The starting design is a nanobody that rests all three CDR loops against its target, the ribonuclease P protein component of Marinobacter nauticus. Every structure and binding outcome here is computed, not measured.

Target sequence: MKALTFPKSHRLLKPSDYSRVFNDVTLKVPHRNFLILASANSLGHARVGLIFSKKNLRLAVQRNRIKRQVRETFRLQPDLPGLDIIVLGRQGLDRLDNDTVRSSLNDLWHRVKKKYRQSTPDQSVGNPRGTE

Starting nanobody: QVQLVESGGGLVQAGGSLRLSCAASGSIFELLLMGWYRQAPGKQRELVAAIIANGITRYGDFVKGRFTISRGNAKNTVYLQMNSLSVEDTAVYYCAARFIDRNDRIYTYWGQGTQVTVSS

Predicted structure:
């Protein structure tokens, strides 16, 4: 059974990692209180970065509470695809309790996996490539 | 629509300092990043400094600690403090901003640029 950890290799650590996603968003998952932006990577696993601004989460304790929920739910996902993922907080997030935040994030991770599968090329490609 | 207004450029002696500012106005939904790029004649535009909405900052390698980017919170304003200027810093400095619209589309806006000239 695979260990469920959150090592540095699963984090967006550099400012350039964030800019790369902004420059090449290949997958978006909207939500009332979050937005997921993601870009494909070549690492074979997901990485996550967080943007919770003072505009949307004024109190540091609230930002830390939500960051913890994102990290906890992320590390428990068994098969997230090779995406660099930015989780942005939106208005109203500070008013949600931990149970609602956790359930919303689990739904978001499910929707990321679903949307990624829908965006990958069909395994049974019928047309020859290079005809153009 | 978003507009970016730069100010603070001009002529300065080598070793001197300038403070650039950029204010974003108009219908701003969610700001992701603001910063500065510069372009000298005959050269490619290059990153000077940027600040992401989470507070992370990035500087071009040539900055070497001489410049500091900071945010003015309530007004969607950024500042670039430029110290120890040399003639090599002479360029047009452009403000840039990335934001998300109500349809979660990402846009990049550029200012008109402000000239910085460093005399020896």
């Amino acid at each position: 059974m695979k260990a469920l950890t959150f090592p540095k290799s699963h984090r967006l650590l550099k400012p350039s990692d964030y800019s790369r996603v902004f420059n090449d968003v290949t997958l978006k998952v909207p939500h009332r209180n979050f937005l997921i932006l993601a870009s494909a990577n070549s690492l074979g696993h997901a990485r996550v970065g967080l943007i919770f601004s003072k505009k949307n989460l004024r109190l540091a304790v609230q930002r830390n509470r939500i960051k913890r929920q994102v990290r906890e739910t992320f590390r428990l996902q068994p098969d997230l695809p090779g995406l660099d993922i930015i989780v942005l907080g939106r208005q109203g997030l500070d008013r949600l309790d931990n149970d609602t935040v956790r359930s919303s994030l689990n739904d978001l991770w499910h929707r990321v996996k679903k949307k990624y599968r829908q965006s990958t090329p069909d395994q049974s490609v019928g047309n020859p490539r290079g005809t153009e | 629509q978003v507009q970016l207004v730069e100010s603070g450029g001009g002529l300065v002696q080598a070793g001197g300092s300038l403070r650039l500012s950029c204010a974003a106005s108009g219908s701003i939904f969610e700001l992701l990043l603001m910063g500065w790029y510069r372009q000298a004649p005959g050269k490619q535009r290059e990153l000077v400094a940027a600040i992401i909405a989470n507070g992370i900052t990035r500087y071009g390698d040539f900055v070497k600690g001489r410049f500091t980017i900071s945010r003015g919170n309530a007004k969607n304003t950024v500042y670039l403090q430029m110290n120890s200027l040399s003639v090599e810093d002479t360029a047009v400095y452009y403000c840039a901003a990335r934001f998300i619209d109500r349809n979660d589309r990402i846009y990049t806006y550029w200012g008109q640029g402000t000239q910085v000239t460093v005399s020896s």

Numbering is sequential along each chain, not by an antibody scheme. In CDR1, L32 and L33 lie against F22 on a target helix, while F29 and E30 reach target loop residues K55 and N56. In CDR2, I52, I56 and R58 gather around target P15, and N54 meets a strand at target L50. CDR3 places R98 by target F22 and N23, and D104 by target K28, L35 and R90. Each variant edits the running best, initially this nanobody.

What does the L32Y, L33S and N54R variant do to binding?

Prediction: Decline, and a large one. Both leucines on target F22 are replaced, as is the asparagine that hydrogen-bonds to the target L50 backbone. The variant has no reliable placement, and no single edit can be blamed.

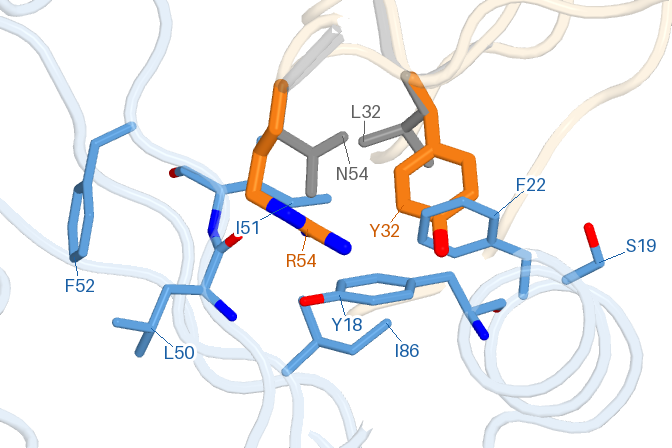
L32Y and N54R are overlaid on the earlier pose, with old side chains gray, new ones orange and target residues, including F22 and L50, blue. The close-ups each come from a single predicted structure, whose polar contacts are dashed; the text follows the consensus of the predictions, so the two can differ.

True or false: I52W with R98Q would boost affinity.

Prediction: False; expected affinity falls sharply. Binder I52 fits among target P15, Y18 and I51, where tryptophan may be too bulky. Glutamine shortens the side chain that reaches target F22 and N23. No dependable complex emerges to show the new contacts.

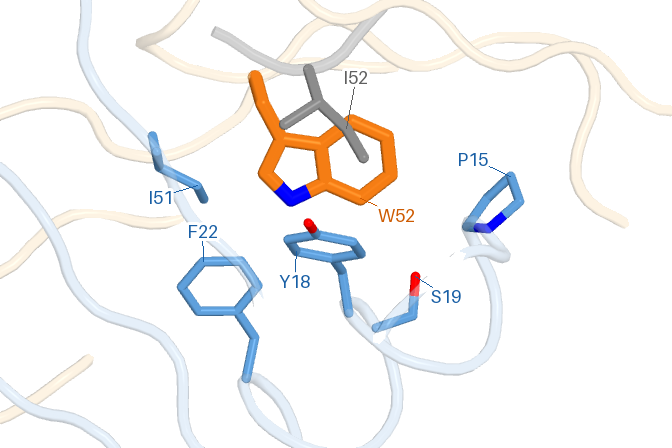
I52W is shown among target P15, Y18 and I51.

Briefly: E30Y with L32Y, and binding?

Prediction: Impairs it greatly. Tyrosine cannot reproduce the salt bridge from binder E30 to target K55, and a ring replacing L32 may crowd target F22. How this variant sits is uncertain.

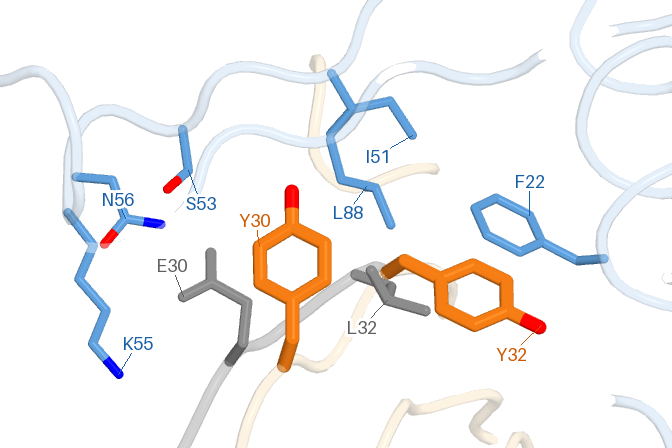
E30Y and L32Y appear with target F22, K55 and N56.

What verdict describes binding after L32I, L33W and I52V?

Prediction: Decline, by a wide margin. All three side chains stay hydrophobic, yet the model finds no convincing fit. Shape, as well as greasiness, probably matters around target P15, Y18 and F22.

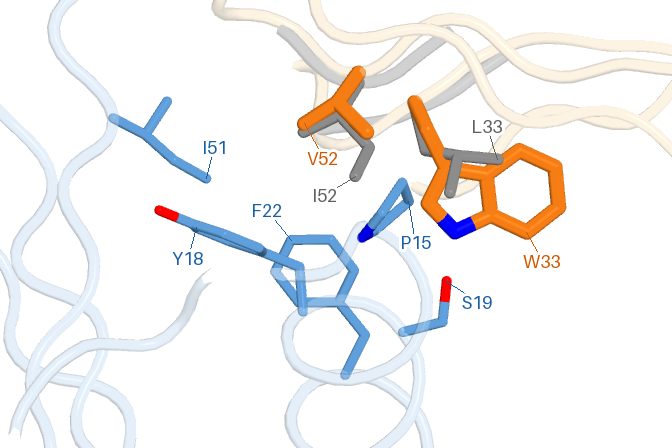
L33W and I52V are laid onto the earlier pose beside target P15, Y18 and F22.

True or false: L33E, I52A and R58N would strengthen binding.

Prediction: False; modelled binding is far weaker. Two binder side chains covering target P15 shrink, and a charge replaces the leucine beside target F22. Lost packing is a plausible cause, but the structure is unreliable and the effects cannot be separated.

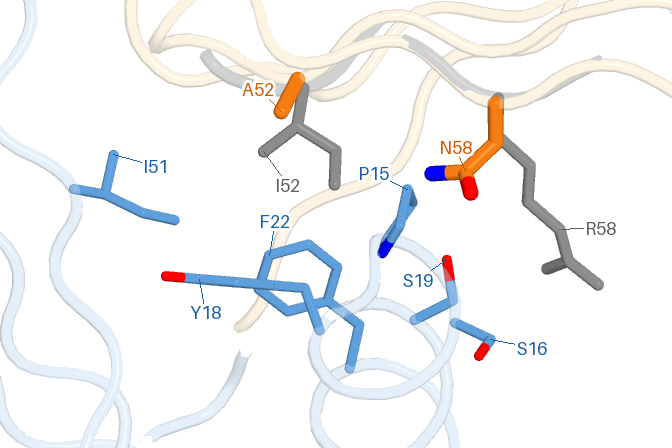
R58N and I52A are superimposed on the earlier pose near target P15, S16 and Y18.

In short, how do D104W, R105Y and I106V affect binding?

Prediction: They impair it severely. Binder D104 forms a salt bridge with target R90, which tryptophan cannot keep. Binder R105 has no steady partner and I106 only grazes the target, so losing the aspartate is a reasonable suspect, although the new arrangement is unresolved.

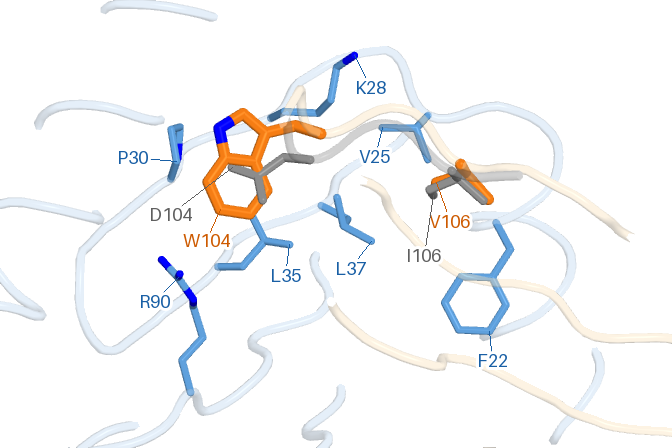
D104W and I106V are drawn with target F22, K28, L35 and R90.

Describe the binding consequence of E30W with I100F.

Prediction: Decline, a steep one. The charge that pairs with target K55 disappears, and a rigid ring replaces an isoleucine that skims target L35 and L37. Either could hurt, and no trustworthy pose distinguishes them.

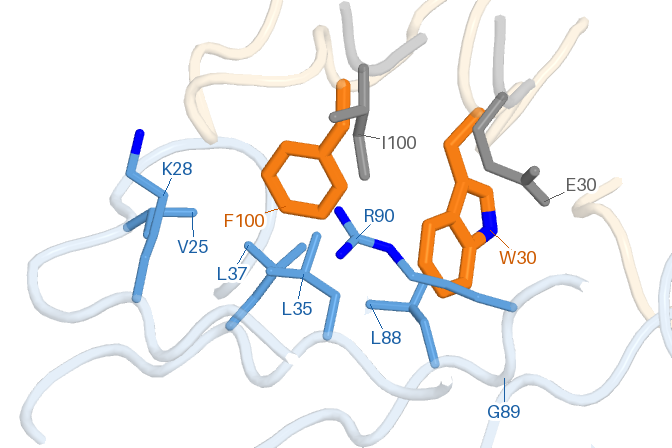
E30W and I100F are mapped onto the earlier pose with target L35, L37 and R90.

True or false: R98K with I100L would raise affinity.

Prediction: True; expected affinity rises greatly. Binder K98 keeps the arginine's contact with target F22 and its hydrogen bond to target N23. Binder L100 settles against target L35, which isoleucine only brushes. Leucine's branching may suit this strand better, though neither edit is tested alone. Both enter the running best.

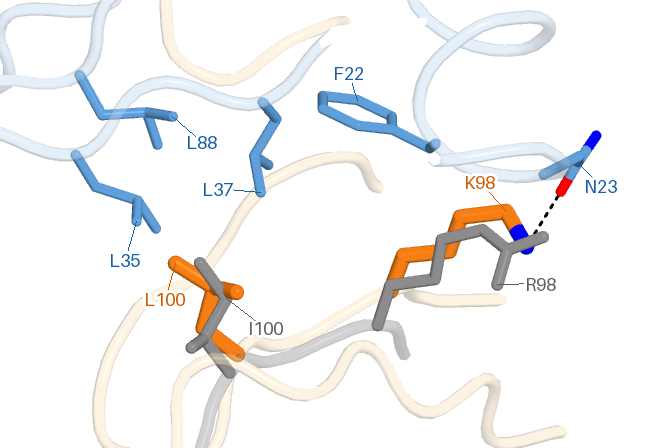
R98K and I100L face target F22, N23, L35 and L37.

Briefly: I52N with R58N, and binding?

Prediction: Impairs it heavily. In the running best, I52 covers target P15 and Y18, and R58 lies along target P15 and S16. Short, polar asparagines probably cover this helix poorly, and the variant cannot be placed with confidence.

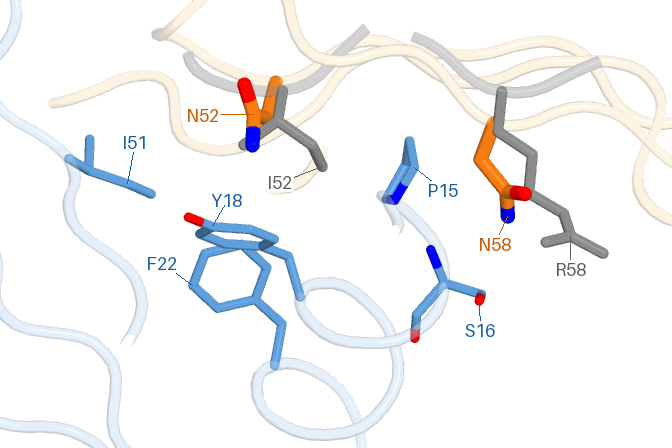
R58N and I52N are shown by target P15, S16 and Y18.

What follows for binding from L32I with N54M?

Prediction: Decline, again large. Binder N54 now hydrogen-bonds to target Y18 as well as the target L50 backbone, a role methionine cannot fill. Isoleucine also reshapes the surface offered to target F22. The resulting contacts are too uncertain to read.

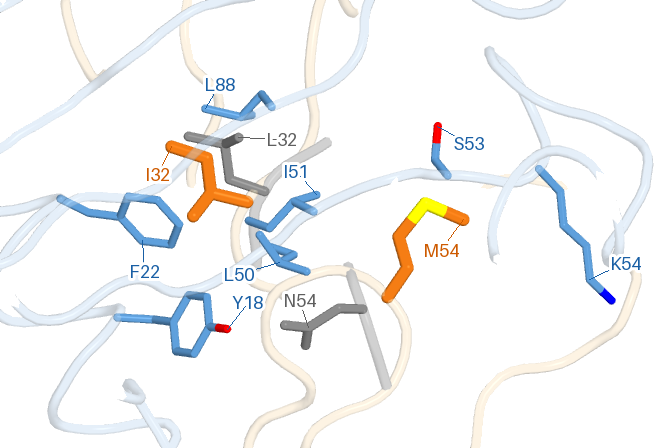
N54M and L32I are overlaid on the earlier pose near target Y18, F22 and L50.

True or false: L31I would boost affinity.

Prediction: False; computed affinity stays about level. Neither side chain holds a steady contact with the target, which probably explains the indifference. The running best keeps L31.

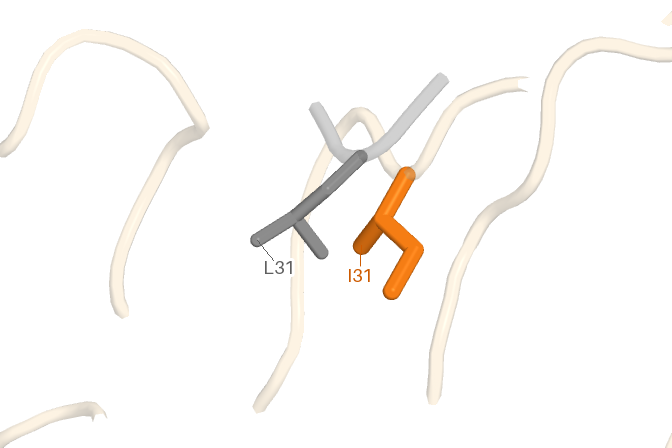
L31I is shown with no target residue near enough to draw.

Briefly, what do K98F and D104Q do to binding?

Prediction: They impair it. Binder F98 lies against target S19, F22 and N23 but loses the hydrogen bond to N23. Binder Q104 keeps the backbone hydrogen bond to target K28 and the contact with target L35, but not the salt bridge to target R90. Among other shifts, binder R58 nears the like-charged target K14. The added packing apparently fails to repay these costs.

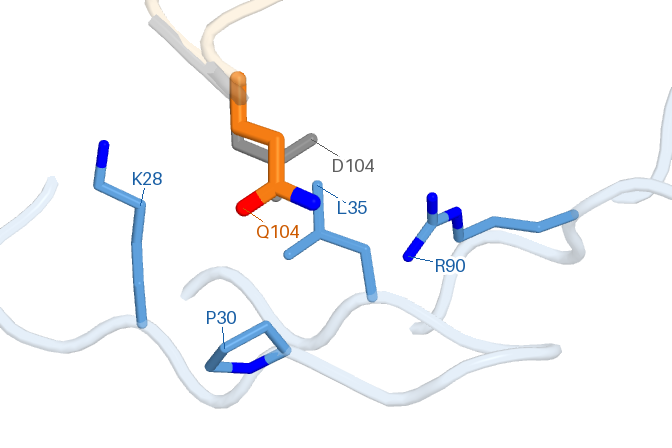
D104Q appears beside target K28, P30, L35 and R90.

Sum up how R58K with L100Y changes binding.

Prediction: Decline. Binder K58 still touches target P15 but no longer S16, while Y100 meets target L35 as leucine does. Reduced helix coverage may be responsible, despite new packing between binder E30 and target K55, but the tyrosine could also contribute.

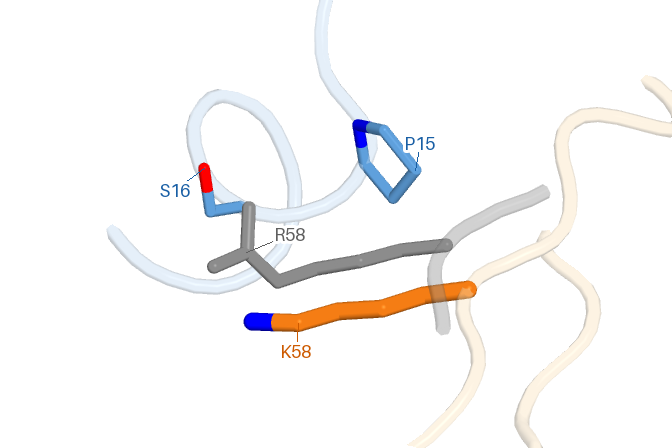
R58K is drawn next to target P15 and S16.

True or false: L33E, F99I and Y107N would tighten binding.

Prediction: True; modelled affinity goes up. Binder E33 stays against target F22 and adds a hydrogen bond to target S19, as glutamate's carbon stem and polar tip allow. Binder positions 99 and 107 make no steady target contact before or after, though indirect effects are possible. All three edits join the running best.

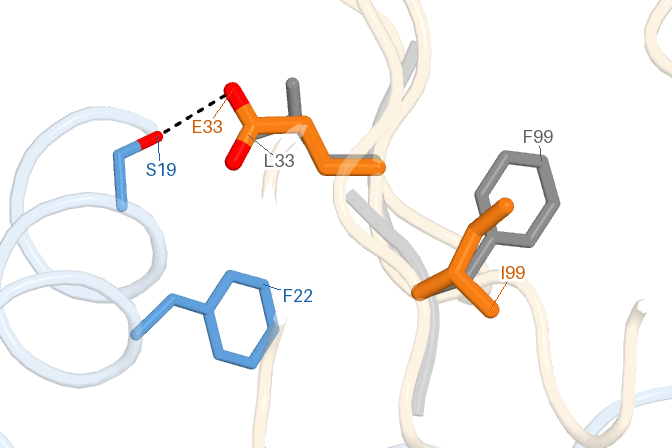
L33E and F99I are shown with target S19 and F22.

Briefly: F29Y with E33S, and binding?

Prediction: Essentially no effect. Binder Y29 keeps the hydrogen bond to target K55, which runs through backbone. Binder S33 gives up the contacts with target S19 and F22, so the contacts do not explain the tie. Neither edit is kept.

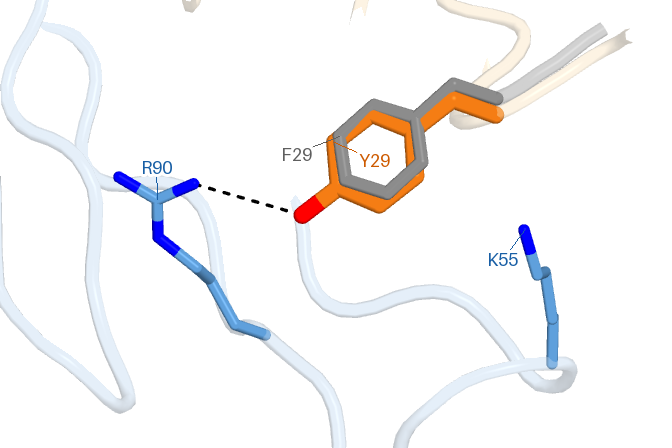
F29Y appears near target K55 and R90.

Describe the binding consequence of I56G.

Prediction: Improvement. Binder I56 rests on target P15 and Y18, whereas glycine scarcely reaches P15, and binder N54 loses its hydrogen bond to the target L50 backbone. These losses do not account for the gain; glycine might let CDR2 relax. I56G is carried forward.

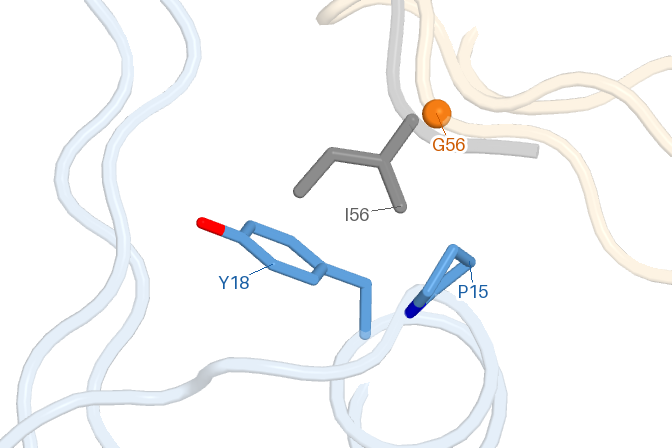
I56G is shown beside target P15 and Y18.

True or false: I52L, R58Y and I106L would increase affinity.

Prediction: False; expected affinity goes down. Binder L52 still meets target P15, Y18 and F22, and binder L106 still meets F22. Like the arginine in the running best, Y58 covers target P15 and S16 and hydrogen-bonds to target S19. Binder N54 trades its bond to target Y18 for one to the target L50 backbone, and binder L32 gains target L88. Such similar contacts leave the decline unexplained.

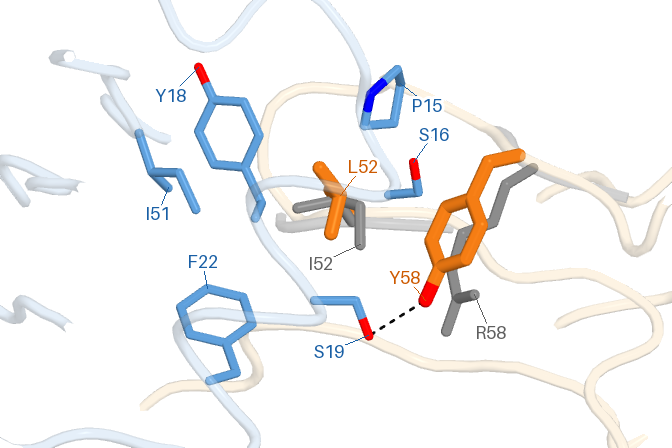
I52L and R58Y are drawn against target P15, S16, Y18, S19 and F22.

Briefly: E33L and binding?

Prediction: Impairs it. Leucine keeps the contact with target F22, but target S19 loses its hydrogen bonds to binder positions 33 and 58. Since serine is tolerated alongside F29Y without bonding to S19, the site may favor polarity more than one particular bond. E33 stays.

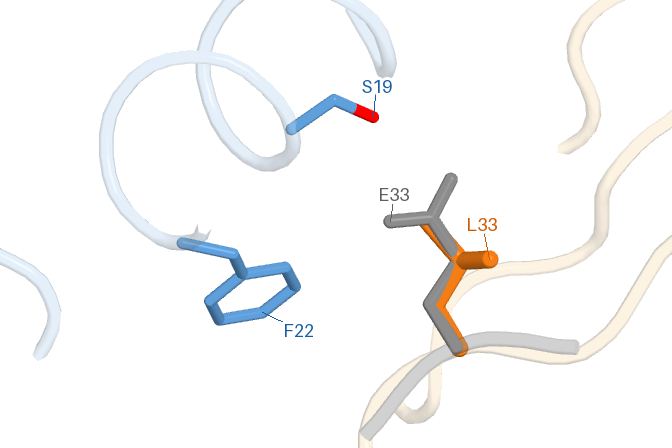
E33L is shown with target S19 and F22.

The best design overall carries L33E, I56G, R98K, F99I, I100L and Y107N, and is predicted to bind far better than the start, with a confidently modelled interface.

Final sequence: QVQLVESGGGLVQAGGSLRLSCAASGSIFELLEMGWYRQAPGKQRELVAAIIANGGTRYGDFVKGRFTISRGNAKNTVYLQMNSLSVEDTAVYYCAAKILDRNDRINTYWGQGTQVTVSS

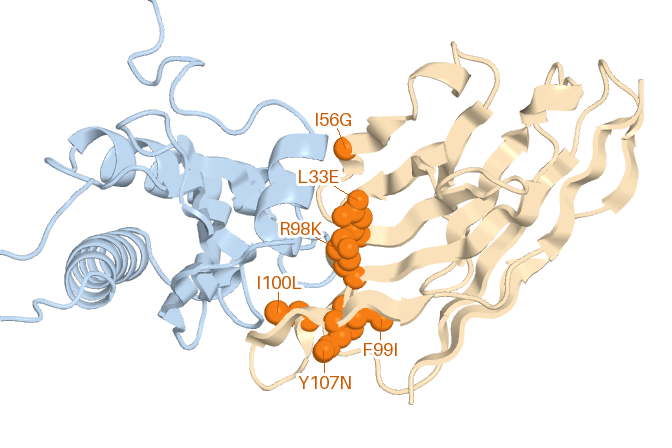
The whole final complex shows the target in pale blue, the binder in pale orange and side chains that differ from the start as orange spheres.

The predictions favor a binder that covers the target's helical P15, Y18 and F22 with moderately sized aliphatic side chains, here L32, I52 and I106, and sets L100 against target L35. Polar groups complete the interface: binder E33 and R58 bond to target S19, binder N54 to target Y18, and binder K98 to target N23. Acids at binder positions 30 and 104 pair with target K55 and R90.

Single edits support glutamate over leucine at binder position 33 and glycine over isoleucine at 56, while conservative changes at 29 and 31 appear tolerated. The cautions come from combined edits and are less certain: the predictions disfavor removing the acid at 30 or 104, replacing L32, I52, N54 or R58, and putting aromatic rings at 33, 98 or 100.